A single histidine lies among the strand residues of this site on the target, a lipocalin-like domain-containing protein from Pedobacter. The strands also carry several leucines and threonines, while the loops supply lysines and arginines.

Target sequence: MKFLSMILVICLYFSNTKAQEVNYQSIKGSWEYKSPKGKTKLTYKFDVDNKFTSLTEHKEKELQAEGMYEFDKKDDLDRLKLTLTDKANSNQSQILYHFIKFAGADTLKIQSVNDKQTKWLPERRRNTMIFVRKKEKPKE

Starting nanobody (VHH) sequence: QLQLVESGGGLVQAGGSLRLSCTASGSVYIMGWFRQGPGKEREFVAYIFVNIFYTYYADSVKGRFTISRDNAKNTLYLQMNSLKSEDTAVYYCAAVDITGDGPPVWGKGTRVTVSS

Folding the sequences together gives this model.
């Protein structure tokens, strides 16, 4: 009885510490980053068919980007690849790499990285964006 | 505090190329290049939103200049090709930190002279 209860607690402990897997299903939806003073808001939307949109609100400026998102692995780290079209220069596209992980079911940490980087930089407010999942608006 | 250091300026003949660099001492959200020619007001050249990669160019440099970044080195580049005498200026790097909450920070500038 006591031994079996201890094994159950240990199993629940390890289960509770396991990070959520990054994949197309778990990431789907809208995610928001707000800067500490609120001068910058970033909204990422990961949609069906690998479609990605972003909305940047910086002071009174609003920028929208769209493109595609993909996941891969770099030395066992989850990597998010964004292929974005610059709307101001419609024939130009850019590829951006990020390390990405869940910090909770509704919280993502994202670092911008280059394509050869194999490690997270030490996490600091100045290099790591923390996105919170937006609740879907009620239908109708 | 965020600090910016430009380099790569110099003397170059018309039609030539030059690459400017700007290294930031902290993480940035927006970086860009501005320039001030002799007897002229400071004018926009190009900028980049770092975390969502959005680039924008002044019409006068489109197709000739390319802005890019190395995030690991925290360094902004301006590749300048097909240089003209009217590109002669002091080139300034500008940036807004990762929070986007502070005012823009400016570098001291790097001089580019295009001889005919």
């Amino acid at each position: 009885m006591k031994f079996l209860s201890m094994i159950l607690v240990i199993c629940l402990y390890f289960s509770n510490t396991k990070a959520q897997e990054v994949n197309y299903q778990s990431i789907k939806g809208s995610w928001e980053y707000k800067s500490p003073k609120g001068k910058t808001k970033l909204t990422y939307k990961f949609d069906v068919d690998n479609k990605f949109t972003s909305l940047t609100e910086h002071k009174e400026k609003e920028l929208q980007a769209e493109g595609m998102y993909e996941f891969d692995k770099k030395d066992d780290l989850d990597r998010l690849k964004l292929t974005l079209t610059d709307k101001a220069n419609s024939n130009q596209s850019q590829i951006l790499y990020h390390f990405i992980k869940f910090a909770g079911a509704d919280t993502l940490k994202i670092q911008s990285v280059n394509d050869k980087q194999t490690k997270w930089l030490p996490e600091r407010r100045r290099n790591t964006m923390i996105f919170v999942r937006k609740k879907e608006k009620p239908k109708e | 505090q965020l600090q910016l250091v430009e380099s790569g300026g110099g003397l170059v003949q018309a039609g030539g190329s030059l690459r400017l660099s700007c290294t930031a001492s902290g993480s940035v959200y927006i970086m860009g290049w501005f320039r001030q020619g002799p007897g002229k007001e400071r004018e926009f050249v190009a900028y980049i939103f770092v975390n969502i990669f959005y680039t924008y160019y002044a019409d006068s440099v489109k197709g000739r200049f390319t802005i890019s970044r190395d995030n690991a080195k925290n360094t902004l580049y301006l590749q300048m090709n097909s240089l003209k005498s009217e590109d002669t200026a002091v080139y300034y790097c500008a940036a807004v930190d990762i929070t986007g909450d502070g005012p823009p920070v400016w570098g001291k500038g790097t001089r580019v002279t295009v001889s005919s």

Every structure and binding outcome described here is computed, not measured. Residues are numbered sequentially along each chain, without an antibody numbering scheme. Each mutant adds one substitution to the template, the best binder up to that point, and is compared with it.

## Mutant 1: F49M

F49M replaces an aromatic ring in the binder's CDR2 with a flexible thioether. The starting design cannot be placed reliably on the target, so F49 has no assigned partners. Relative to the template, F49M is predicted to bind worse. The mutant's placement is also uncertain, leaving no contacts to explain the result, and F49 stays.

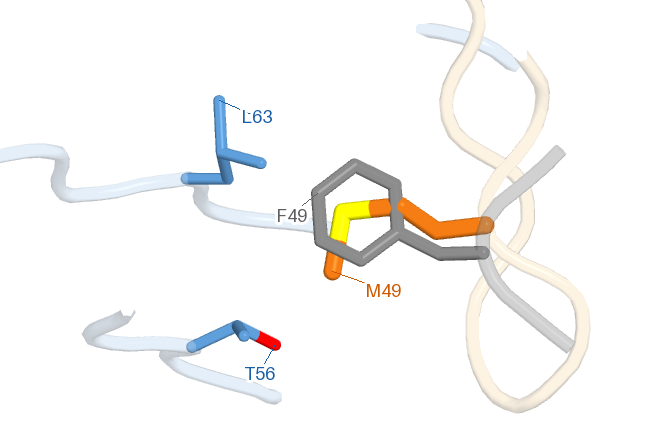
F49M is shown near target T56 and L63, with the old side chain in gray, the new one in orange and target residues in blue. Only one of the repeated predictions is pictured each time, with dashes for its possible hydrogen bonds; only those that persist from model to model count as bonds in the text.

## Mutant 2: I98A

I98A trims a branched CDR3 side chain, whose contacts are undefined, to a methyl group. Adding it to the binder is expected to make binding weaker. No dependable binding mode emerges, so the loss of hydrophobic surface is only a possible cause. The template keeps I98.

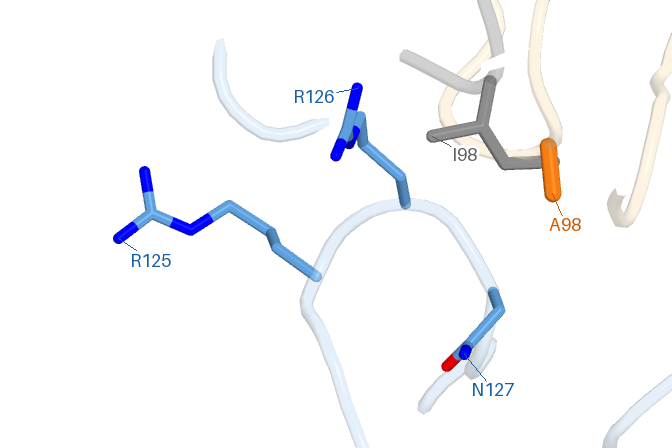
I98A is shown with target R125, R126 and N127.

## Mutant 3: Y54E

Y54E exchanges a CDR2 tyrosine, also without assigned partners, for a negatively charged side chain. In silico, it should lower affinity for the target. The complex remains too uncertain to separate the loss of the ring from the gain of a charge, and Y54 is retained.

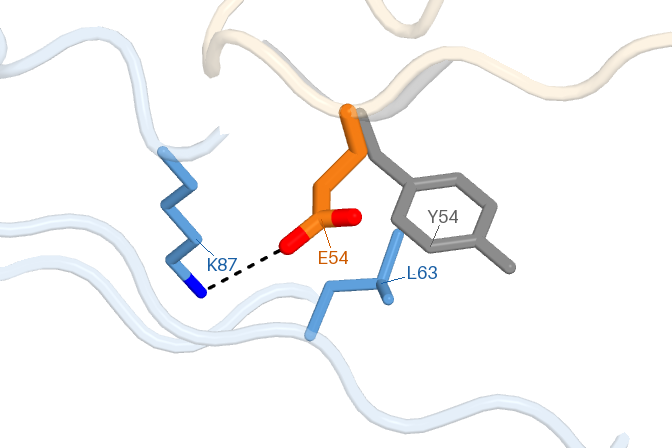
Y54E is shown near target L63 and K87, with the old binder laid onto the new pose.

## Mutant 4: G102P

G102P puts a rigid proline in place of a CDR3 glycine whose position against the target is unresolved. The mutant is predicted to bind worse than the template and is set aside. Its contacts cannot be read either, although a proline directly before the binder's P103 and P104 may restrict the loop too much.

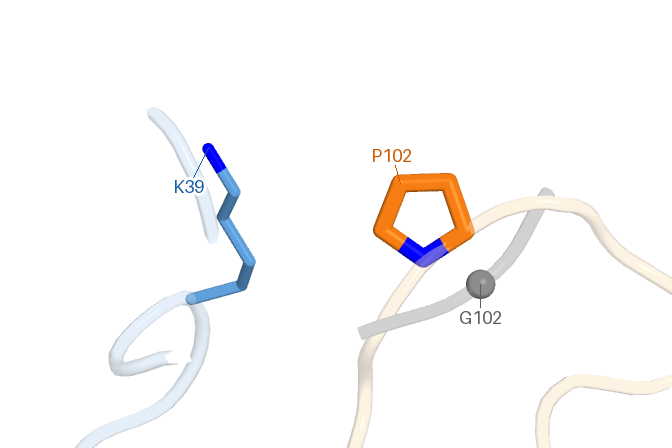
G102P is shown with target K39.

## Mutant 5: G26P

G26P makes the same exchange at the start of CDR1, where the glycine has no established contacts. Adding it is expected to leave binding about the same. P26 only grazes target L121, which suggests that the ring contributes little to the interface. The template is unchanged.

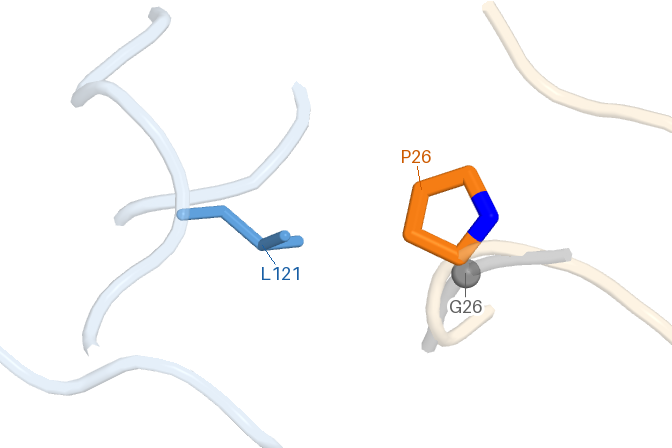
G26P is shown near target L121, with the old binder superposed on the new pose.

## Mutant 6: D101L

D101L swaps a CDR3 carboxylate, whose partners are unresolved, for a hydrophobic group of similar shape. In silico, this should lower affinity. Leucine cannot form side-chain hydrogen bonds, but without a trustworthy model of either complex that explanation is tentative. D101 stays.

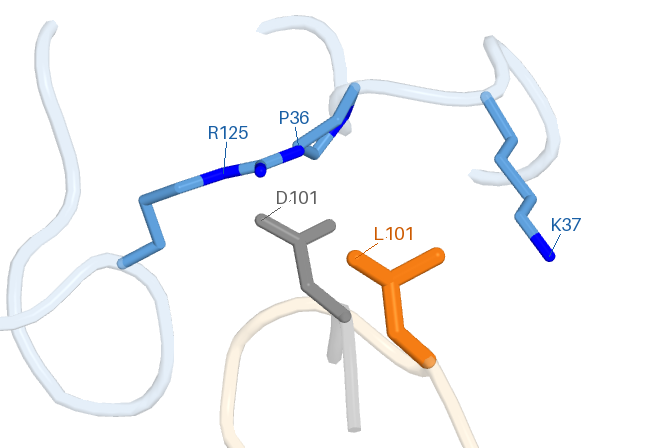
D101L is shown with target P36, K37 and R125, with the old binder laid onto the new pose.

## Mutant 7: I52L

I52L moves the branch point of a CDR2 side chain one carbon away from the backbone. No contacts can be assigned to I52 in the starting design. Relative to the template, I52L is predicted to bind worse, and it is dropped. The mutant's placement is unreliable too, but because the two residues are isomers, shape is a likelier cause than hydrophobicity.

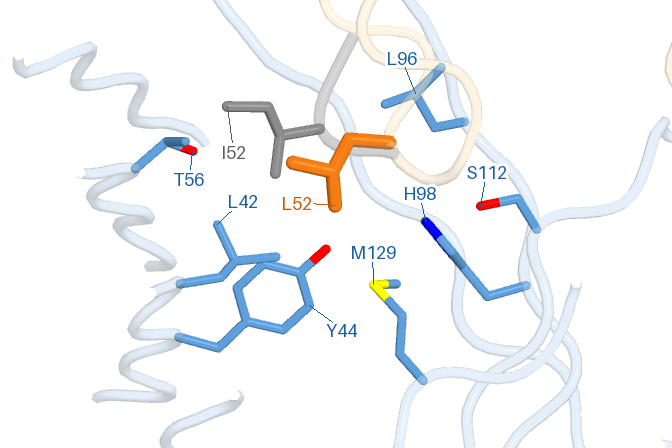
I52L is shown among target L42, Y44, T56, L96, H98, S112 and M129.

## Mutant 8: Y29L

Y29L replaces a CDR1 tyrosine, again without defined partners, with a smaller aliphatic residue. Adding it to the binder is expected to make binding far tighter.

The nanobody now takes a defined position in the model, with L29 resting against the strand histidine, target H58. Leucine plausibly covers the imidazole ring in a space that suits the longer, hydroxyl-tipped tyrosine poorly. The Y29L mutant becomes the template.

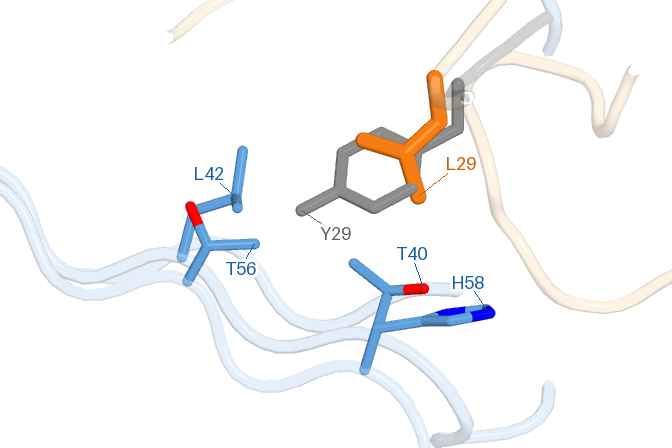
Y29L is shown with target T40, L42, T56 and H58.

## Mutant 9: T99Q

T99Q lengthens a polar CDR3 residue. In the template, T99 lies against target P36, and its backbone hydrogen-bonds to target S35 and T40. In silico, the substitution should lower affinity.

Q99 still meets P36 and reaches target R125, but its backbone now bonds to target Y33 instead. Binder D97 loses contact with target R126, while binder G100 gains a backbone bond to target T40 and binder F53 meets target L84. The compact, β-branched threonine may fit beside this target loop better, and it is kept.

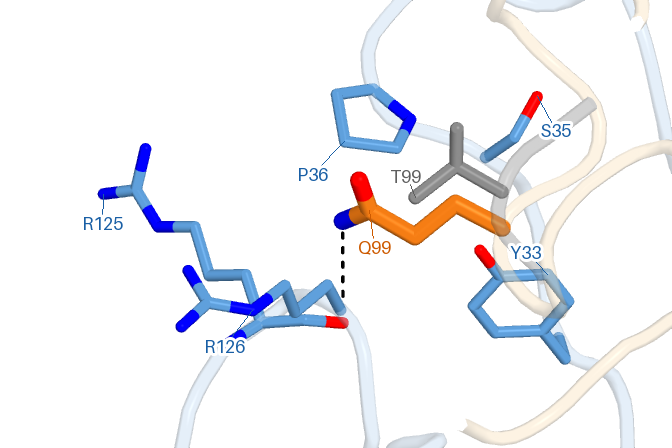
T99Q is shown with target Y33, S35, P36, R125 and R126.

## Mutant 10: I52V

I52V removes one carbon from a CDR2 side chain that sits on the target strand residues L63 and A65. Relative to the template, it is predicted to bind better.

V52 keeps both contacts and adds a backbone hydrogen bond to target Q94. Its neighbor F53 gains target L84, T85 and Q92, although binder I30 leaves target H58 and binder F49 leaves target T56. Valine retains the β-branch that leucine lacks, and its smaller size may let CDR2 settle closer. The template now carries Y29L/I52V.

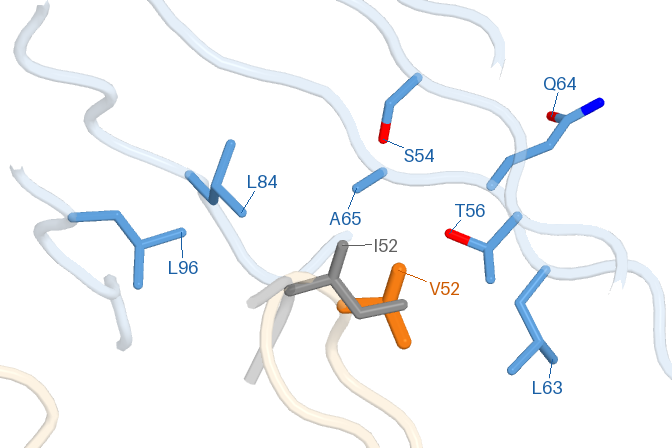
I52V is shown among target S54, T56, L63, Q64, A65, L84 and L96.

## Mutant 11: V28T

V28T replaces a methyl group with a hydroxyl at a CDR1 position that makes no persistent contact with the target. Adding it is expected to make little or no difference to binding.

T28 likewise has no lasting partner, which may explain the tolerance. Elsewhere, binder I30 regains target H58, while binder V52 and the framework residue N71 lose their hydrogen bonds to target Q94. The substitution is not carried forward.

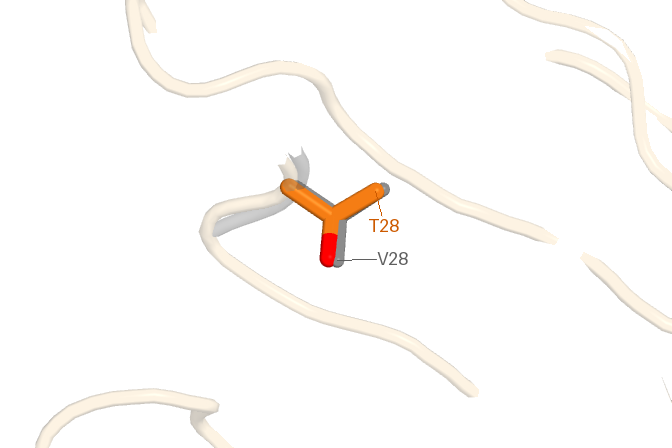
V28T is shown with no target residue close enough to be drawn.

## Mutant 12: T99Y

T99Y places a large aromatic ring where threonine touches target P36 and bonds through its backbone to target S35 and T40. In silico, it should lower affinity.

Y99 preserves these interactions, lies against target R125 and hydrogen-bonds to that residue's backbone. Binder L29, I30 and F49 also gain packing, but binder V52 loses its bond to target Q94. The contacts alone do not explain the decline. Both glutamine and tyrosine extend to R125, so a longer side chain here may carry a cost that the added contacts cannot repay. T99 stays.

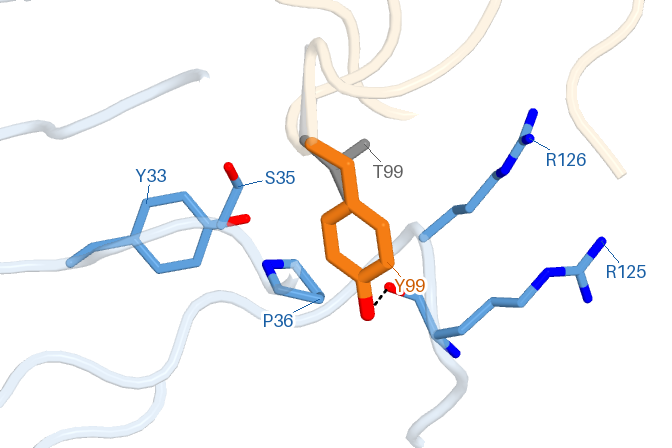
T99Y is shown with target Y33, S35, P36, R125 and R126.

## Mutant 13: F53S

F53S removes a CDR2 ring that spans two target segments, L84 to D86 and Q92 to Q94. Relative to the template, the mutant is predicted to bind worse.

S53 reaches only L84 and Q94. Binder V52 also loses its hydrogen bond to target Q94, and binder Y54 loses both its bond to and its packing against target K61. Serine appears too small to cover the patch or hold the neighboring residues in place, so the template keeps F53.

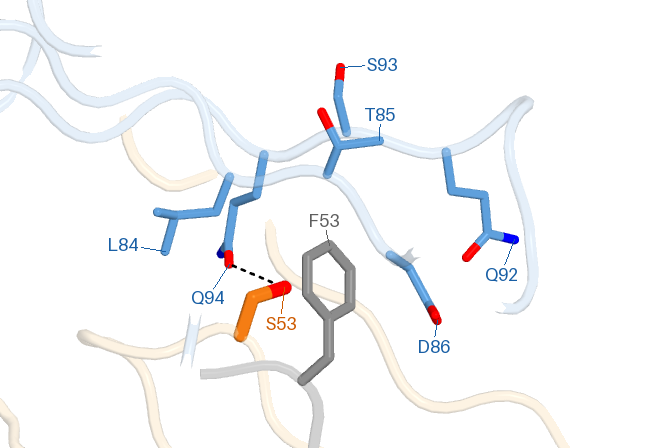
F53S is shown with target L84, T85, D86, Q92, S93 and Q94.

## Mutant 14: D101F

D101F replaces an aspartate that is closely engaged with a lysine-rich target loop. D101 hydrogen-bonds to target S35 and to the backbone of K37 and K39, rests against K37, and bonds to K39 through its own backbone. Adding the substitution is expected to make binding far weaker.

F101 lies against target P36 and K37 and forms a backbone bond to target R126, but the original hydrogen bonds are gone. Despite some new contacts elsewhere, binder T99 also loses its bond to target S35, and binder I98 leaves R126. The loop's hydroxyl and backbone amides probably need an acceptor, which neither phenylalanine nor the earlier leucine supplies. D101 is retained.

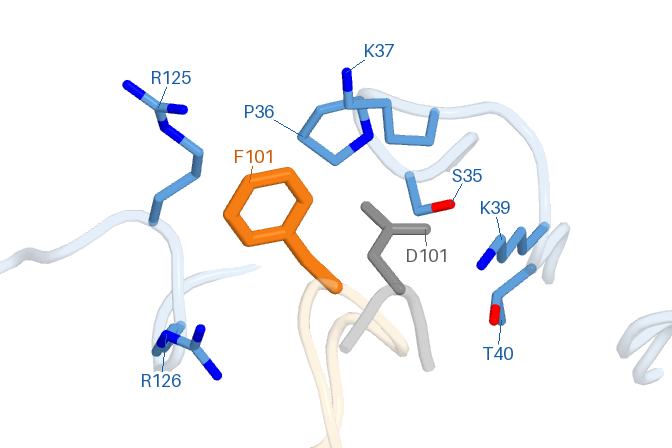
D101F is shown among target S35, P36, K37, K39, T40, R125 and R126.

## Mutant 15: G100V

G100V adds a branched side chain between binder T99 and D101, where glycine only brushes target K39, T40 and H58. In silico, it should lower affinity sharply.

V100 meets target R126 instead, while binder I98 shifts from R126 to target Y33 and L42. The backbone bonds from binder T99 to target S35 and from binder V52 to target Q94 disappear. Glycine probably permits a turn or a close approach that valine cannot, so that CDR3 has to rearrange in the mutant. G100 stays.

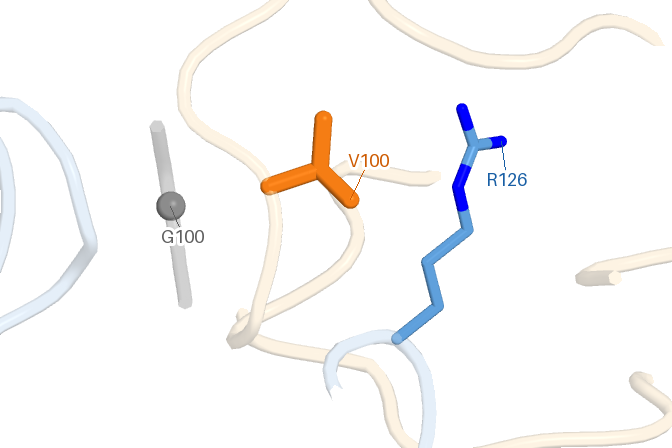
G100V is shown near target R126, with the old binder superposed on the new pose.

## Mutant 16: F53R

F53R puts a long, positively charged side chain in place of the ring covering target L84 to D86 and Q92 to Q94. Relative to the template, it is predicted to bind worse.

R53 touches target D86, Q92 and Q94 but gives up L84, T85 and S93, and no salt bridge to D86 appears. Binder V52 and N71 both lose their hydrogen bonds to Q94. Together with F53S, this suggests that the patch prefers a broad, nonpolar surface to a polar residue of either size. F53 is kept.

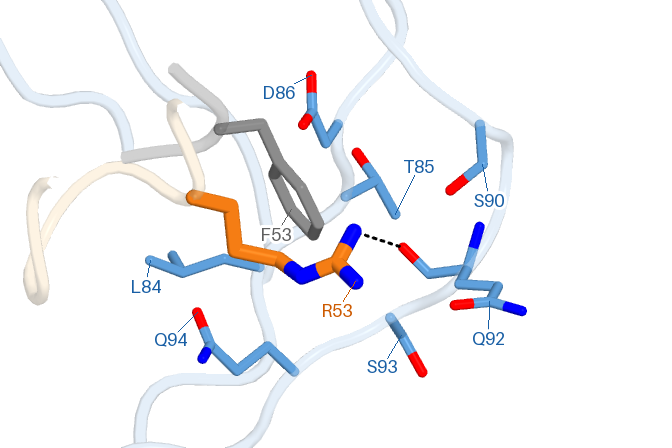
F53R is shown with target L84, T85, D86, S90, Q92, S93 and Q94.

## The best design and what the predictions favor

The best design carries Y29L/I52V. It is predicted to bind far better than the starting nanobody, and its interface is modelled with moderate confidence.

Final sequence: QLQLVESGGGLVQAGGSLRLSCTASGSVLIMGWFRQGPGKEREFVAYIFVNVFYTYYADSVKGRFTISRDNAKNTLYLQMNSLKSEDTAVYYCAAVDITGDGPPVWGKGTRVTVSS

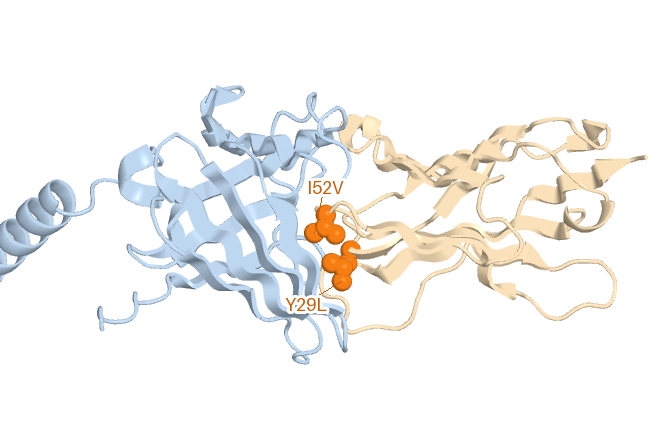
The whole final complex is shown with the target in pale blue, the binder in pale orange and the Y29L/I52V side chains as orange spheres.

On the target's strands, the predictions favor compact aliphatic residues: leucine at binder position 29 against target H58, and valine at 52 against target L63 and A65. Aromatic rings in CDR2 extend this surface. Binder F49 covers target H58, K61 and L63, binder Y54 meets target K61 and L63, and binder F53 bridges the target segments around L84 and Q94. Binder N71 adds a hydrogen bond to target Q94 and contact with L96.

At the target's loops, the predictions favor a hydrophobic isoleucine at binder position 98, against target R126 and M129, followed by three small residues. Threonine at 99 bonds through its backbone, glycine at 100 appears to preserve the loop's shape, and aspartate at 101 hydrogen-bonds to the target loop from S35 to K39.

The changes most strongly disfavored in the models are tyrosine at binder position 29, valine at 100 and phenylalanine at 101. The predictions also argue against leucine at 52 or 101, longer side chains at 99, truncation at 98, proline at 102, and removal of the rings at 49, 53 or 54.